Nanobody mutants against a YCII-related domain protein

The target is the YCII-related domain-containing protein from Lactococcus allomyrinae.

Target sequence: MLRFCFEQDWSGLSAPDSIFERKTMITILLYTIGENVTREQIMSVFPRHKAWVDQFVDEQKIMGIGTFADPLKDGAMGLFPNMELAEEFVARDPFVKEGIVTKVKLKEWAGQFFTSIVR
Starting nanobody, numbered sequentially along the chain: QVQLVESGGGSAQPGGSLRLSCAVSGSKFIVYQPGWFRQAPGKQRELVARITNAGGEANYADSVKGRFTISRDNGWNTVYLQSNSLKPEDSAVYYCNVFILRSGDKDFEMYWGQGTQVTVSS

Predicted structure:
Amino acid sequence: MLRFCFEQDWSGLSAPDSIFERKTMITILLYTIGENVTREQIMSVFPRHKAWVDQFVDEQKIMGIGTFADPLKDGAMGLFPNMELAEEFVARDPFVKEGIVTKVKLKEWAGQFFTSIVR
Amino acid sequence: QVQLVESGGGSAQPGGSLRLSCAVSGSKFIVYQPGWFRQAPGKQRELVARITNAGGEANYADSVKGRFTISRDNGWNTVYLQSNSLKPEDSAVYYCNVFILRSGDKDFEMYWGQGTQVTVSS
């Protein structure tokens, strides 16, 4: 586990004007894909899932989305402005409705984003 | 600790009806998005019907719209599938499926019933 070190191991980090010192409450969505779900099943549902994601992106209701490096093992994550939007996303997500996703976790995160860190 | 008990499967003639039931039991949980899936031999498991969250909105596969009705009894944590105008292509194992939300968390975990066979004679 990453220790939350808000130690000074950032000691070389410059704090230029581009660092945004803003704490926001966002909602993190974690999906787990079912052990018995095949790649074929995922790909058959994926177009409907993508359409749902695209709608959220177009309406600016989602802040980020991605899979972990091994999504069949570790799943996927989404970032939402609030709990209500995350719950709306889950409620009609084809991956949830059609049984691709078998576990869902929603967590509120009071975090800070930095924009001047390495590319 | 959460148990799903299905009933109501069996044989039917074309045009007949069956009512499937799924009772969800256990301690300190909320049933989220109850639904029914089915799987015919050699085919992938497919969604048949699901009640999306608190609003009670029902979603159906196109192949069963107008013939099947999903409902729930919140007092008894029971989910029903009224399957009318049955066709041979409806023959499959039907699975009750729910997410369970445990008290105090926003953690939803999916549970499956054991499955019940529906056979519509051809």

Every structure and every binding outcome described here was computed by structure prediction; none was measured in a laboratory.

1. The first mutant carried one replacement in CDR2, T52->L. The original threonine, small and partly polar, lay against K97, a lysine near the end of a target helix. The mutant was predicted to bind better than the starting design, so L52 was carried forward. The leucine rested against the same target lysine. A likely reason is that its larger nonpolar side chain covers the carbon-rich part of K97 better than threonine does.

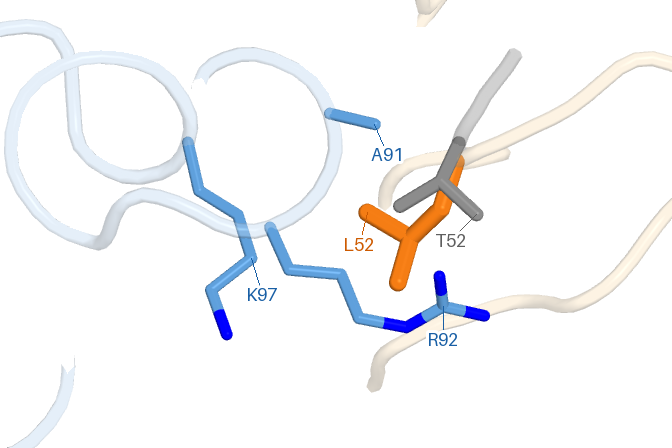
T52->L near target residues A91, R92 and K97, with the old side chain in gray, the new one in orange and the target in blue. Each close-up shows one of several predicted models, with close polar atoms joined by dashes; the text goes by what most predictions agree on, which may be fewer bonds.

2. The next replacement, K106->Y, was in CDR3. In the running best, K106 lay against the target's M83 and L106, formed a salt bridge with target E87, and paired backbone to backbone with target L106. Predicted binding was far weaker with tyrosine, and K106 was kept. The prediction gave no reliable bound arrangement, so there are no new contacts to read. Tyrosine has no positive charge to offer E87, which probably contributed to the loss.

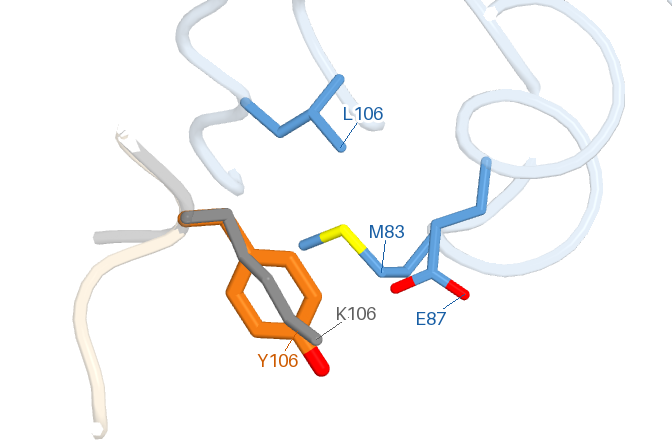
K106->Y near target residues M83, E87 and L106.

3. This mutant combined three replacements: E57->Q in CDR2, with F99->L and F108->W in CDR3. E57 had a salt bridge with target R92. F99 sat against target V96 and T102, while F108 contacted V104 on a target strand and hydrogen-bonded to it, backbone to backbone. Together, the changes were predicted to impair binding severely, and none was retained. The modelled complex was too uncertain to show what replaced those contacts. Glutamine does remove the negative charge facing R92, but the three effects cannot be separated here.

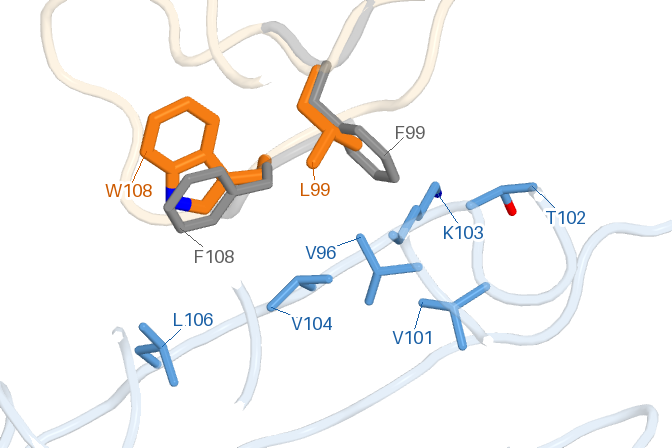
F99->L and F108->W laid onto the earlier design's pose, near target residues V96, V101, T102, K103, V104 and L106.

4. G56->D placed a negatively charged side chain in CDR2, where glycine has none. G56 made no lasting contact with the target. The mutant was predicted to bind worse than the running best, which therefore kept its glycine. D56 made no lasting contact either, so the interface does not explain the drop.

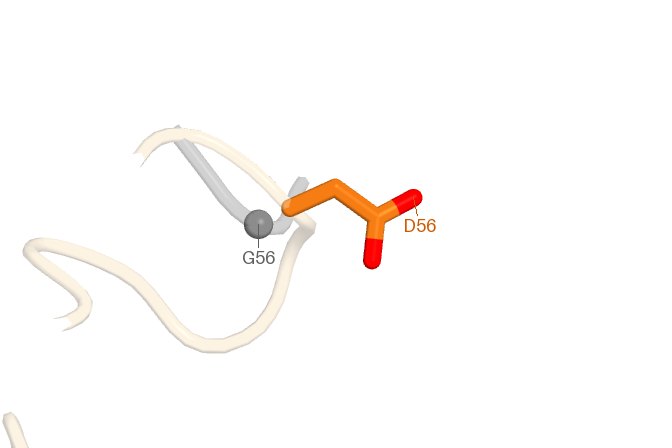
G56->D, with no target residue close enough to be drawn.

5. M110->Q exchanged a nonpolar CDR3 side chain for a polar one of similar length. M110 lay against target G99 and T102, and its backbone hydrogen-bonded to the backbone of T102. Predicted binding was far weaker, and methionine stayed. No trustworthy bound arrangement emerged, leaving the fate of those contacts unknown. Glutamine's polar amide may simply be a poor substitute for methionine's nonpolar surface.

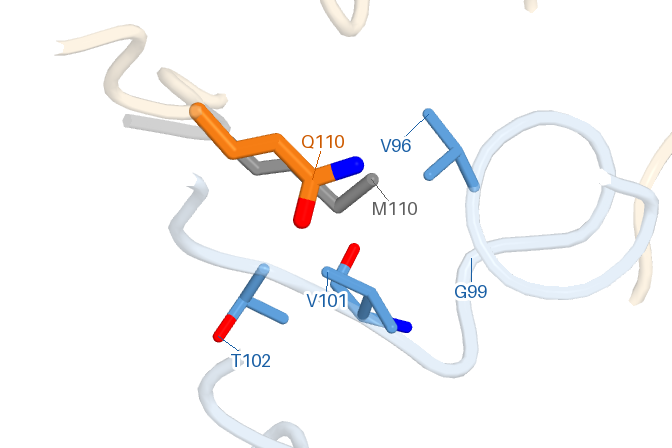
M110->Q near target residues V96, G99, V101 and T102.

6. L52->S returned to the CDR2 position changed in the first mutant, this time installing a small, polar side chain. L52 had been resting against target K97. The replacement was predicted to impair binding, and the running best kept L52. Serine lost the contact with K97 and came only marginally close to target A91. It is probably too short and too polar to replace leucine's nonpolar surface.

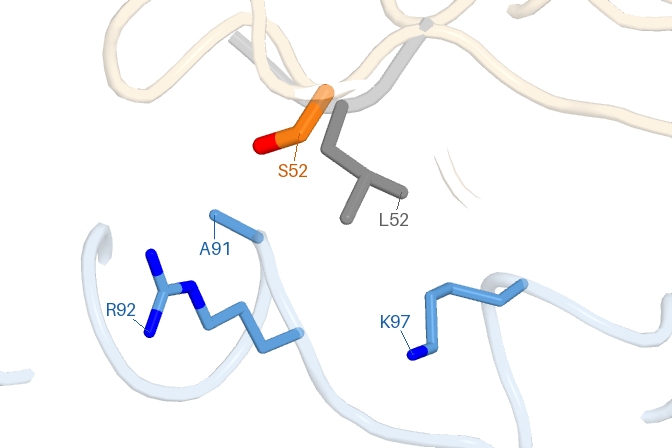
L52->S near target residues A91, R92 and K97.

7. N59->Y put a large aromatic ring in CDR2 in place of a compact polar side chain. N59 had only a marginal contact with target K97. Predicted binding was essentially unchanged, so the replacement was not carried forward. Y59 did settle against K97 more fully than asparagine had. The extra contact brought no predicted gain, and the contacts do not show why.

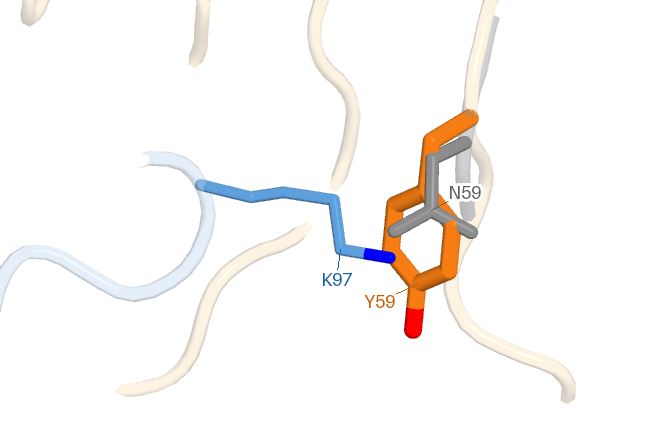
N59->Y near target residue K97.

8. Three neighboring CDR3 residues changed together: D107->E, F108->Y and E109->I. D107 had lain against target K105, and E109 against target K103. Between them, F108 contacted target V104 and paired with it through the backbone. The combination was predicted to improve binding, and all three replacements joined the running best. E107 now touched both K103 and K105 and formed a salt bridge with K103. Y108 kept F108's contacts, and I109 still lay against K103. The new pairing of opposite charges may have helped, but this mutant cannot divide the credit among its replacements.

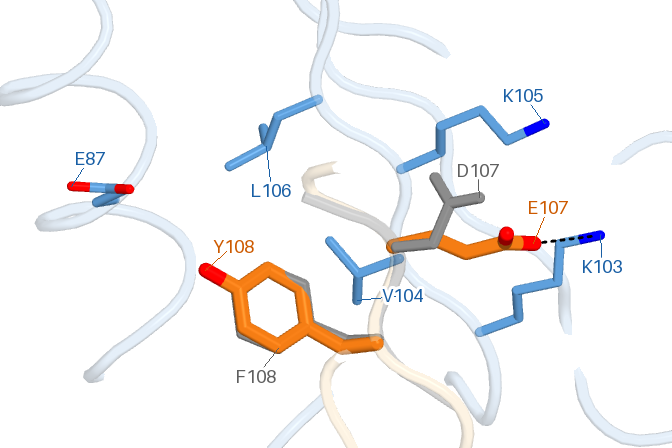
D107->E and F108->Y near target residues E87, K103, V104, K105 and L106.

9. F99->D, K106->R and Y108->H were also tried together in CDR3. F99 lay against target V96 and T102. K106 held its salt bridge with target E87, along with side-chain and backbone contacts to target L106. Y108 touched target V104 and paired with its backbone. The mutant was predicted to bind far worse, and the running best stayed as it was. Its bound arrangement could not be modelled with confidence. Placing a charged aspartate where F99 had met V96 is a plausible source of trouble, though the combination does not isolate it.

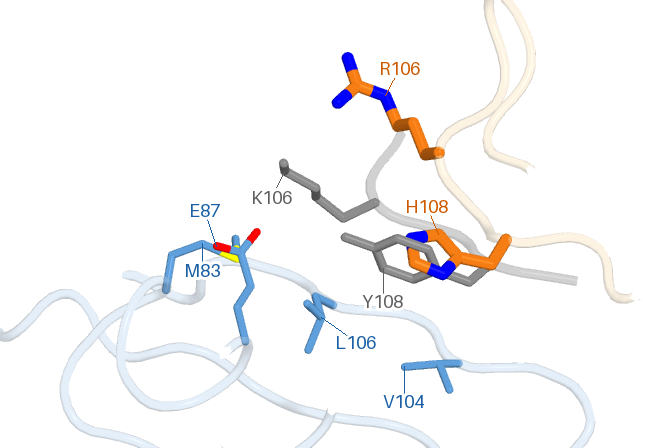
K106->R and Y108->H laid onto the earlier design's pose, near target residues M83, E87, V104 and L106.

10. M110->Q was tested again, now alongside E107, Y108 and I109. As before, M110 contacted target G99 and T102 and shared a backbone hydrogen bond with T102. Predicted binding was again far weaker, and M110 remained. This time the bound arrangement could be read: Q110 kept both the backbone hydrogen bond and the contact with T102, but lost the one with G99. That fits the idea that a nonpolar side chain suits this spot better than a polar amide.

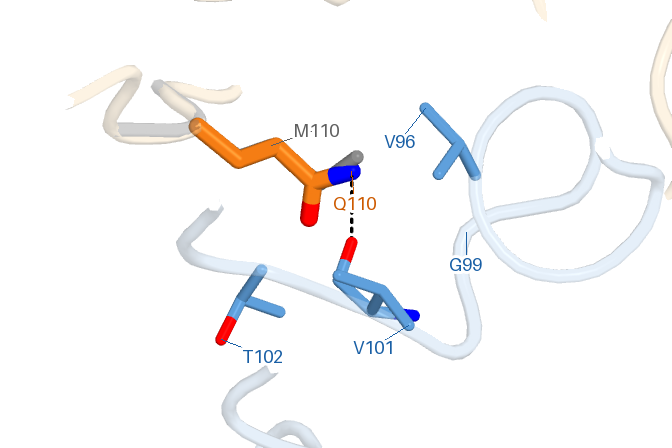
M110->Q near target residues V96, G99, V101 and T102, in the background containing E107, Y108 and I109.

11. K106->R tested arginine on its own, exchanging one positively charged side chain for another. K106 made a salt bridge with target E87, touched target L106 and paired with that residue's backbone. Predicted binding was about the same, and the running best kept lysine. R106 preserved all of those interactions and also reached target M83, while the binder's framework residue L47 lost its contact with target E98. The shared positive charge probably explains why arginine was tolerated.

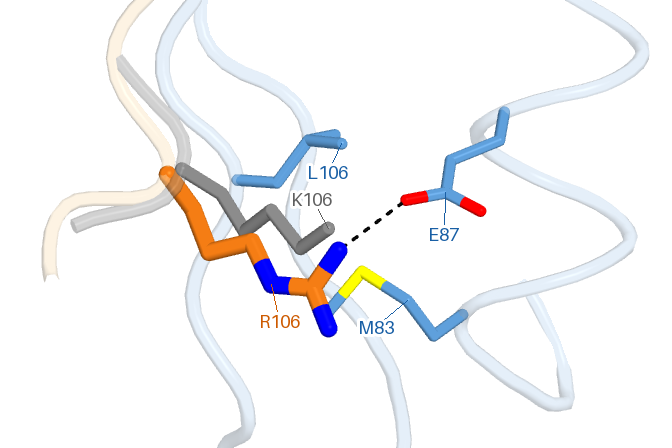
K106->R near target residues M83, E87 and L106.

12. L52->F placed a bulky aromatic ring at the CDR2 position facing target K97, which L52 had been covering. The mutant was predicted to bind far worse, and leucine was retained. F52 still touched K97 and gained a contact with target R92, so lost contact at this position cannot be the explanation. The ring's greater size may fit poorly here, but the listed contacts do not establish that.

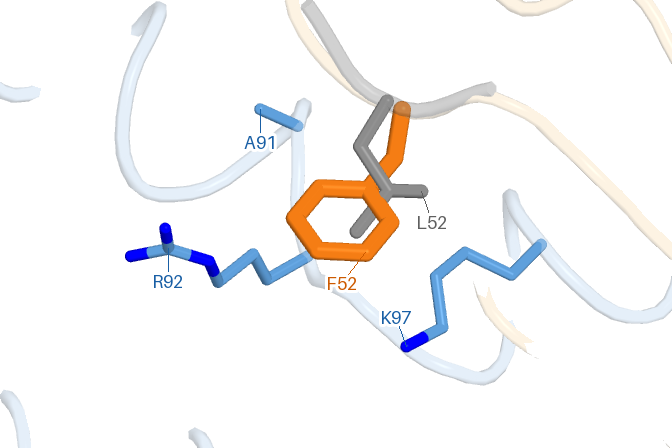
L52->F near target residues A91, R92 and K97.

13. Y32->W replaced one aromatic residue with a larger one in CDR1. Y32 had only light contact with E87, V90 and A91 on a target helix. The replacement was predicted to improve binding, and W32 was carried forward. Tryptophan lay firmly against V90 and A91 and also reached target V96. Its larger aromatic surface probably covers this nonpolar patch more fully.

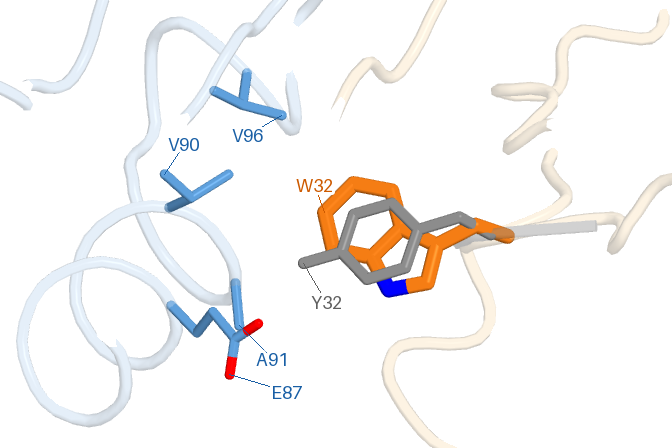
Y32->W near target residues E87, V90, A91 and V96.

14. Y108->I exchanged an aromatic CDR3 side chain for a smaller, branched nonpolar one. Y108 lay against target V104 and paired with it backbone to backbone. The isoleucine mutant was predicted to bind worse, so Y108 remained. I108 kept both interactions with V104, but the neighboring binder residue K106 lost its salt bridge with target E87. The weaker prediction may reflect that lost charge pairing, which would make the effect partly indirect.

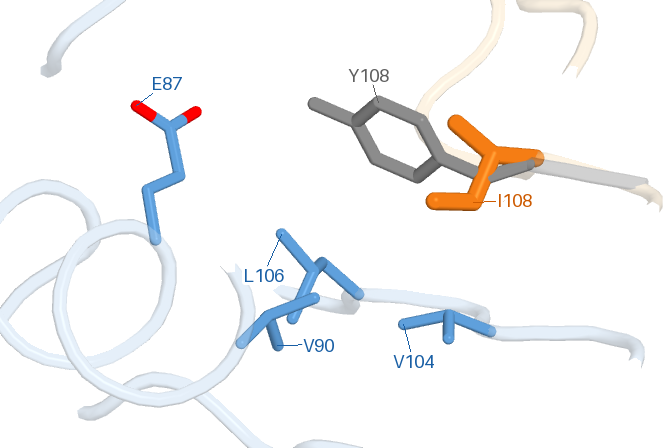
Y108->I near target residues E87, V90, V104 and L106.

15. E57->D shortened an acidic CDR2 side chain without changing its charge. E57 formed a salt bridge with R92 on a target helix. Predicted binding was about the same, and the running best kept glutamate. D57 maintained the salt bridge. The retained negative charge probably accounts for the small effect of the replacement.

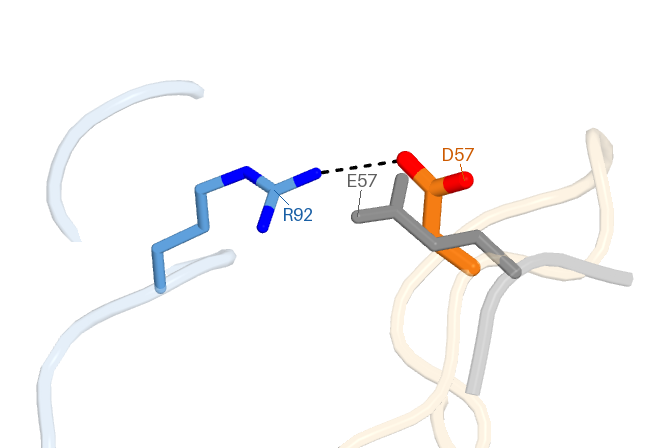
E57->D near target residue R92.

16. Q33->S swapped a long polar CDR1 side chain for a short one. The side chain of Q33 had hydrogen-bonded to the backbone of target A91. The mutant was predicted to bind worse, and Q33 was retained. S33 made no lasting contact with the target. Nearby, the binder's W32 lost its contact with V96, while L52 gained one with R92. Serine is probably too short to replace the hydrogen bond that glutamine made.

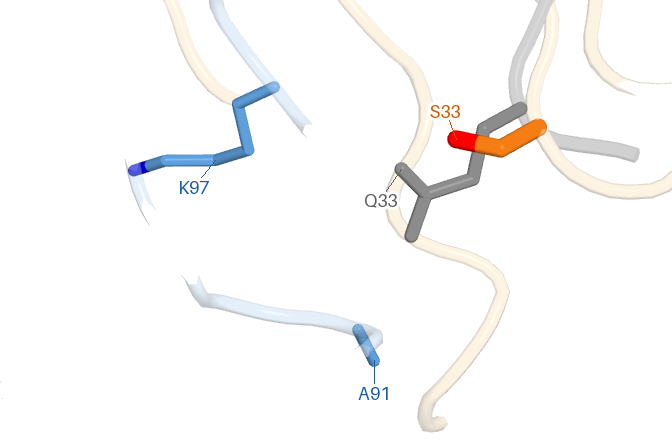
Q33->S near target residues A91 and K97.

17. F99->I tested a nonpolar but non-aromatic side chain in CDR3, without any accompanying replacement. F99 sat against V96 and T102 of the target. Predicted binding was far weaker, and F99 stayed. The model offered no dependable bound arrangement to compare. Since isoleucine is also nonpolar, the result suggests that this position needs phenylalanine's larger aromatic surface, not just any greasy side chain.

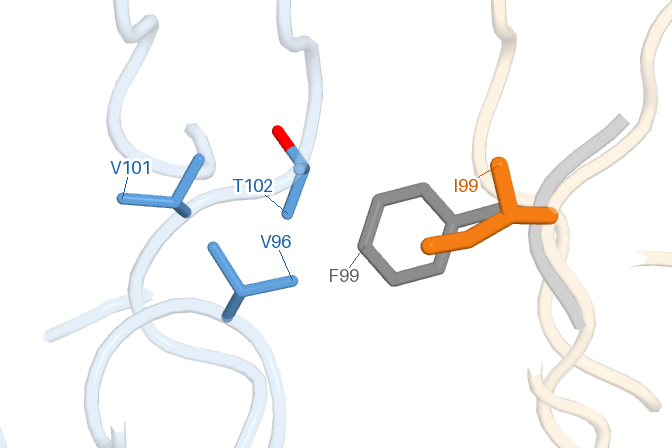
F99->I laid onto the earlier design's pose, near target residues V96, V101 and T102.

18. M110->Q was then tried in the background containing W32. M110 was still in contact with target G99 and T102, with its backbone hydrogen-bonded to that of T102. The mutant was predicted to bind worse, though the drop was less severe than in the earlier backgrounds, and methionine was kept. Q110 again held on to T102 through both its contact and its backbone, and again lost G99. The likely reason is unchanged: a polar amide replaces nonpolar methionine poorly.

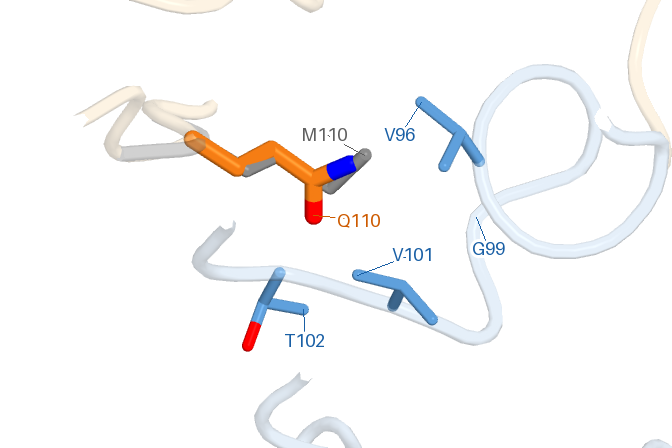
M110->Q near target residues V96, G99, V101 and T102, in the background containing W32.

The best design overall was the one reached with Y32->W. It carries W32, L52, E107, Y108 and I109, and its predicted binding is far stronger than that of the starting nanobody.

Best nanobody: QVQLVESGGGSAQPGGSLRLSCAVSGSKFIVWQPGWFRQAPGKQRELVARILNAGGEANYADSVKGRFTISRDNGWNTVYLQSNSLKPEDSAVYYCNVFILRSGDKEYIMYWGQGTQVTVSS

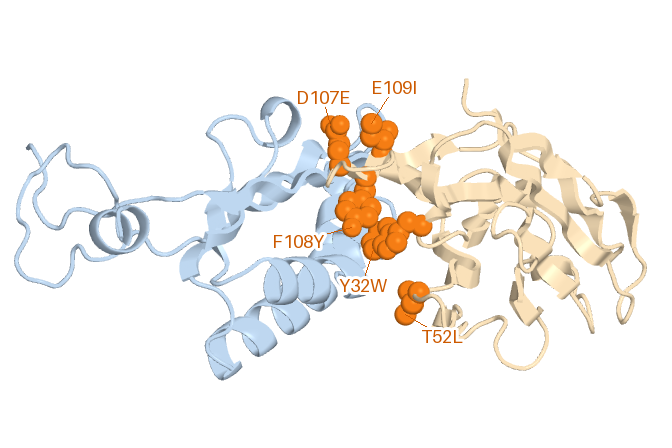
The whole final complex, with the target in pale blue, the binder in pale orange and the side chains that differ from the start as orange spheres.

What the predictions favor is a binder that covers the target's nonpolar patches and matches its charges. In CDR3, position 99 favors phenylalanine against V96 and T102. Isoleucine alone fared far worse, as did the combinations containing leucine or aspartate. Position 110 favors nonpolar methionine near G99 and T102; glutamine was worse in all three backgrounds. Position 106 needs a positive charge facing E87, with lysine and arginine about equal and tyrosine far worse.

At position 108, tyrosine beat isoleucine in a direct comparison beside V104. Tyrosine's advantage over phenylalanine is less certain, because it arrived together with E107 and I109. E107 makes a sensible charge pair with K103, but its own contribution, like that of I109, was never isolated.

In CDR1, position 32 favors a broad aromatic side chain, with tryptophan better than tyrosine against V90, A91 and V96. Position 33 favors glutamine, which reaches the backbone of A91 where serine does not. In CDR2, position 52 favors leucine over K97: threonine and serine were worse, and phenylalanine was far worse despite touching more of the target. Position 57 favors an acidic side chain facing R92, and either glutamate or aspartate serves. Position 59 tolerates asparagine or tyrosine, while glycine is the safer choice at position 56, where aspartate was worse for reasons the contacts do not reveal.

The main things to avoid are polar or undersized replacements at the nonpolar contacts, loss of the charges facing E87 and R92, and the assumption that more contact always means stronger predicted binding.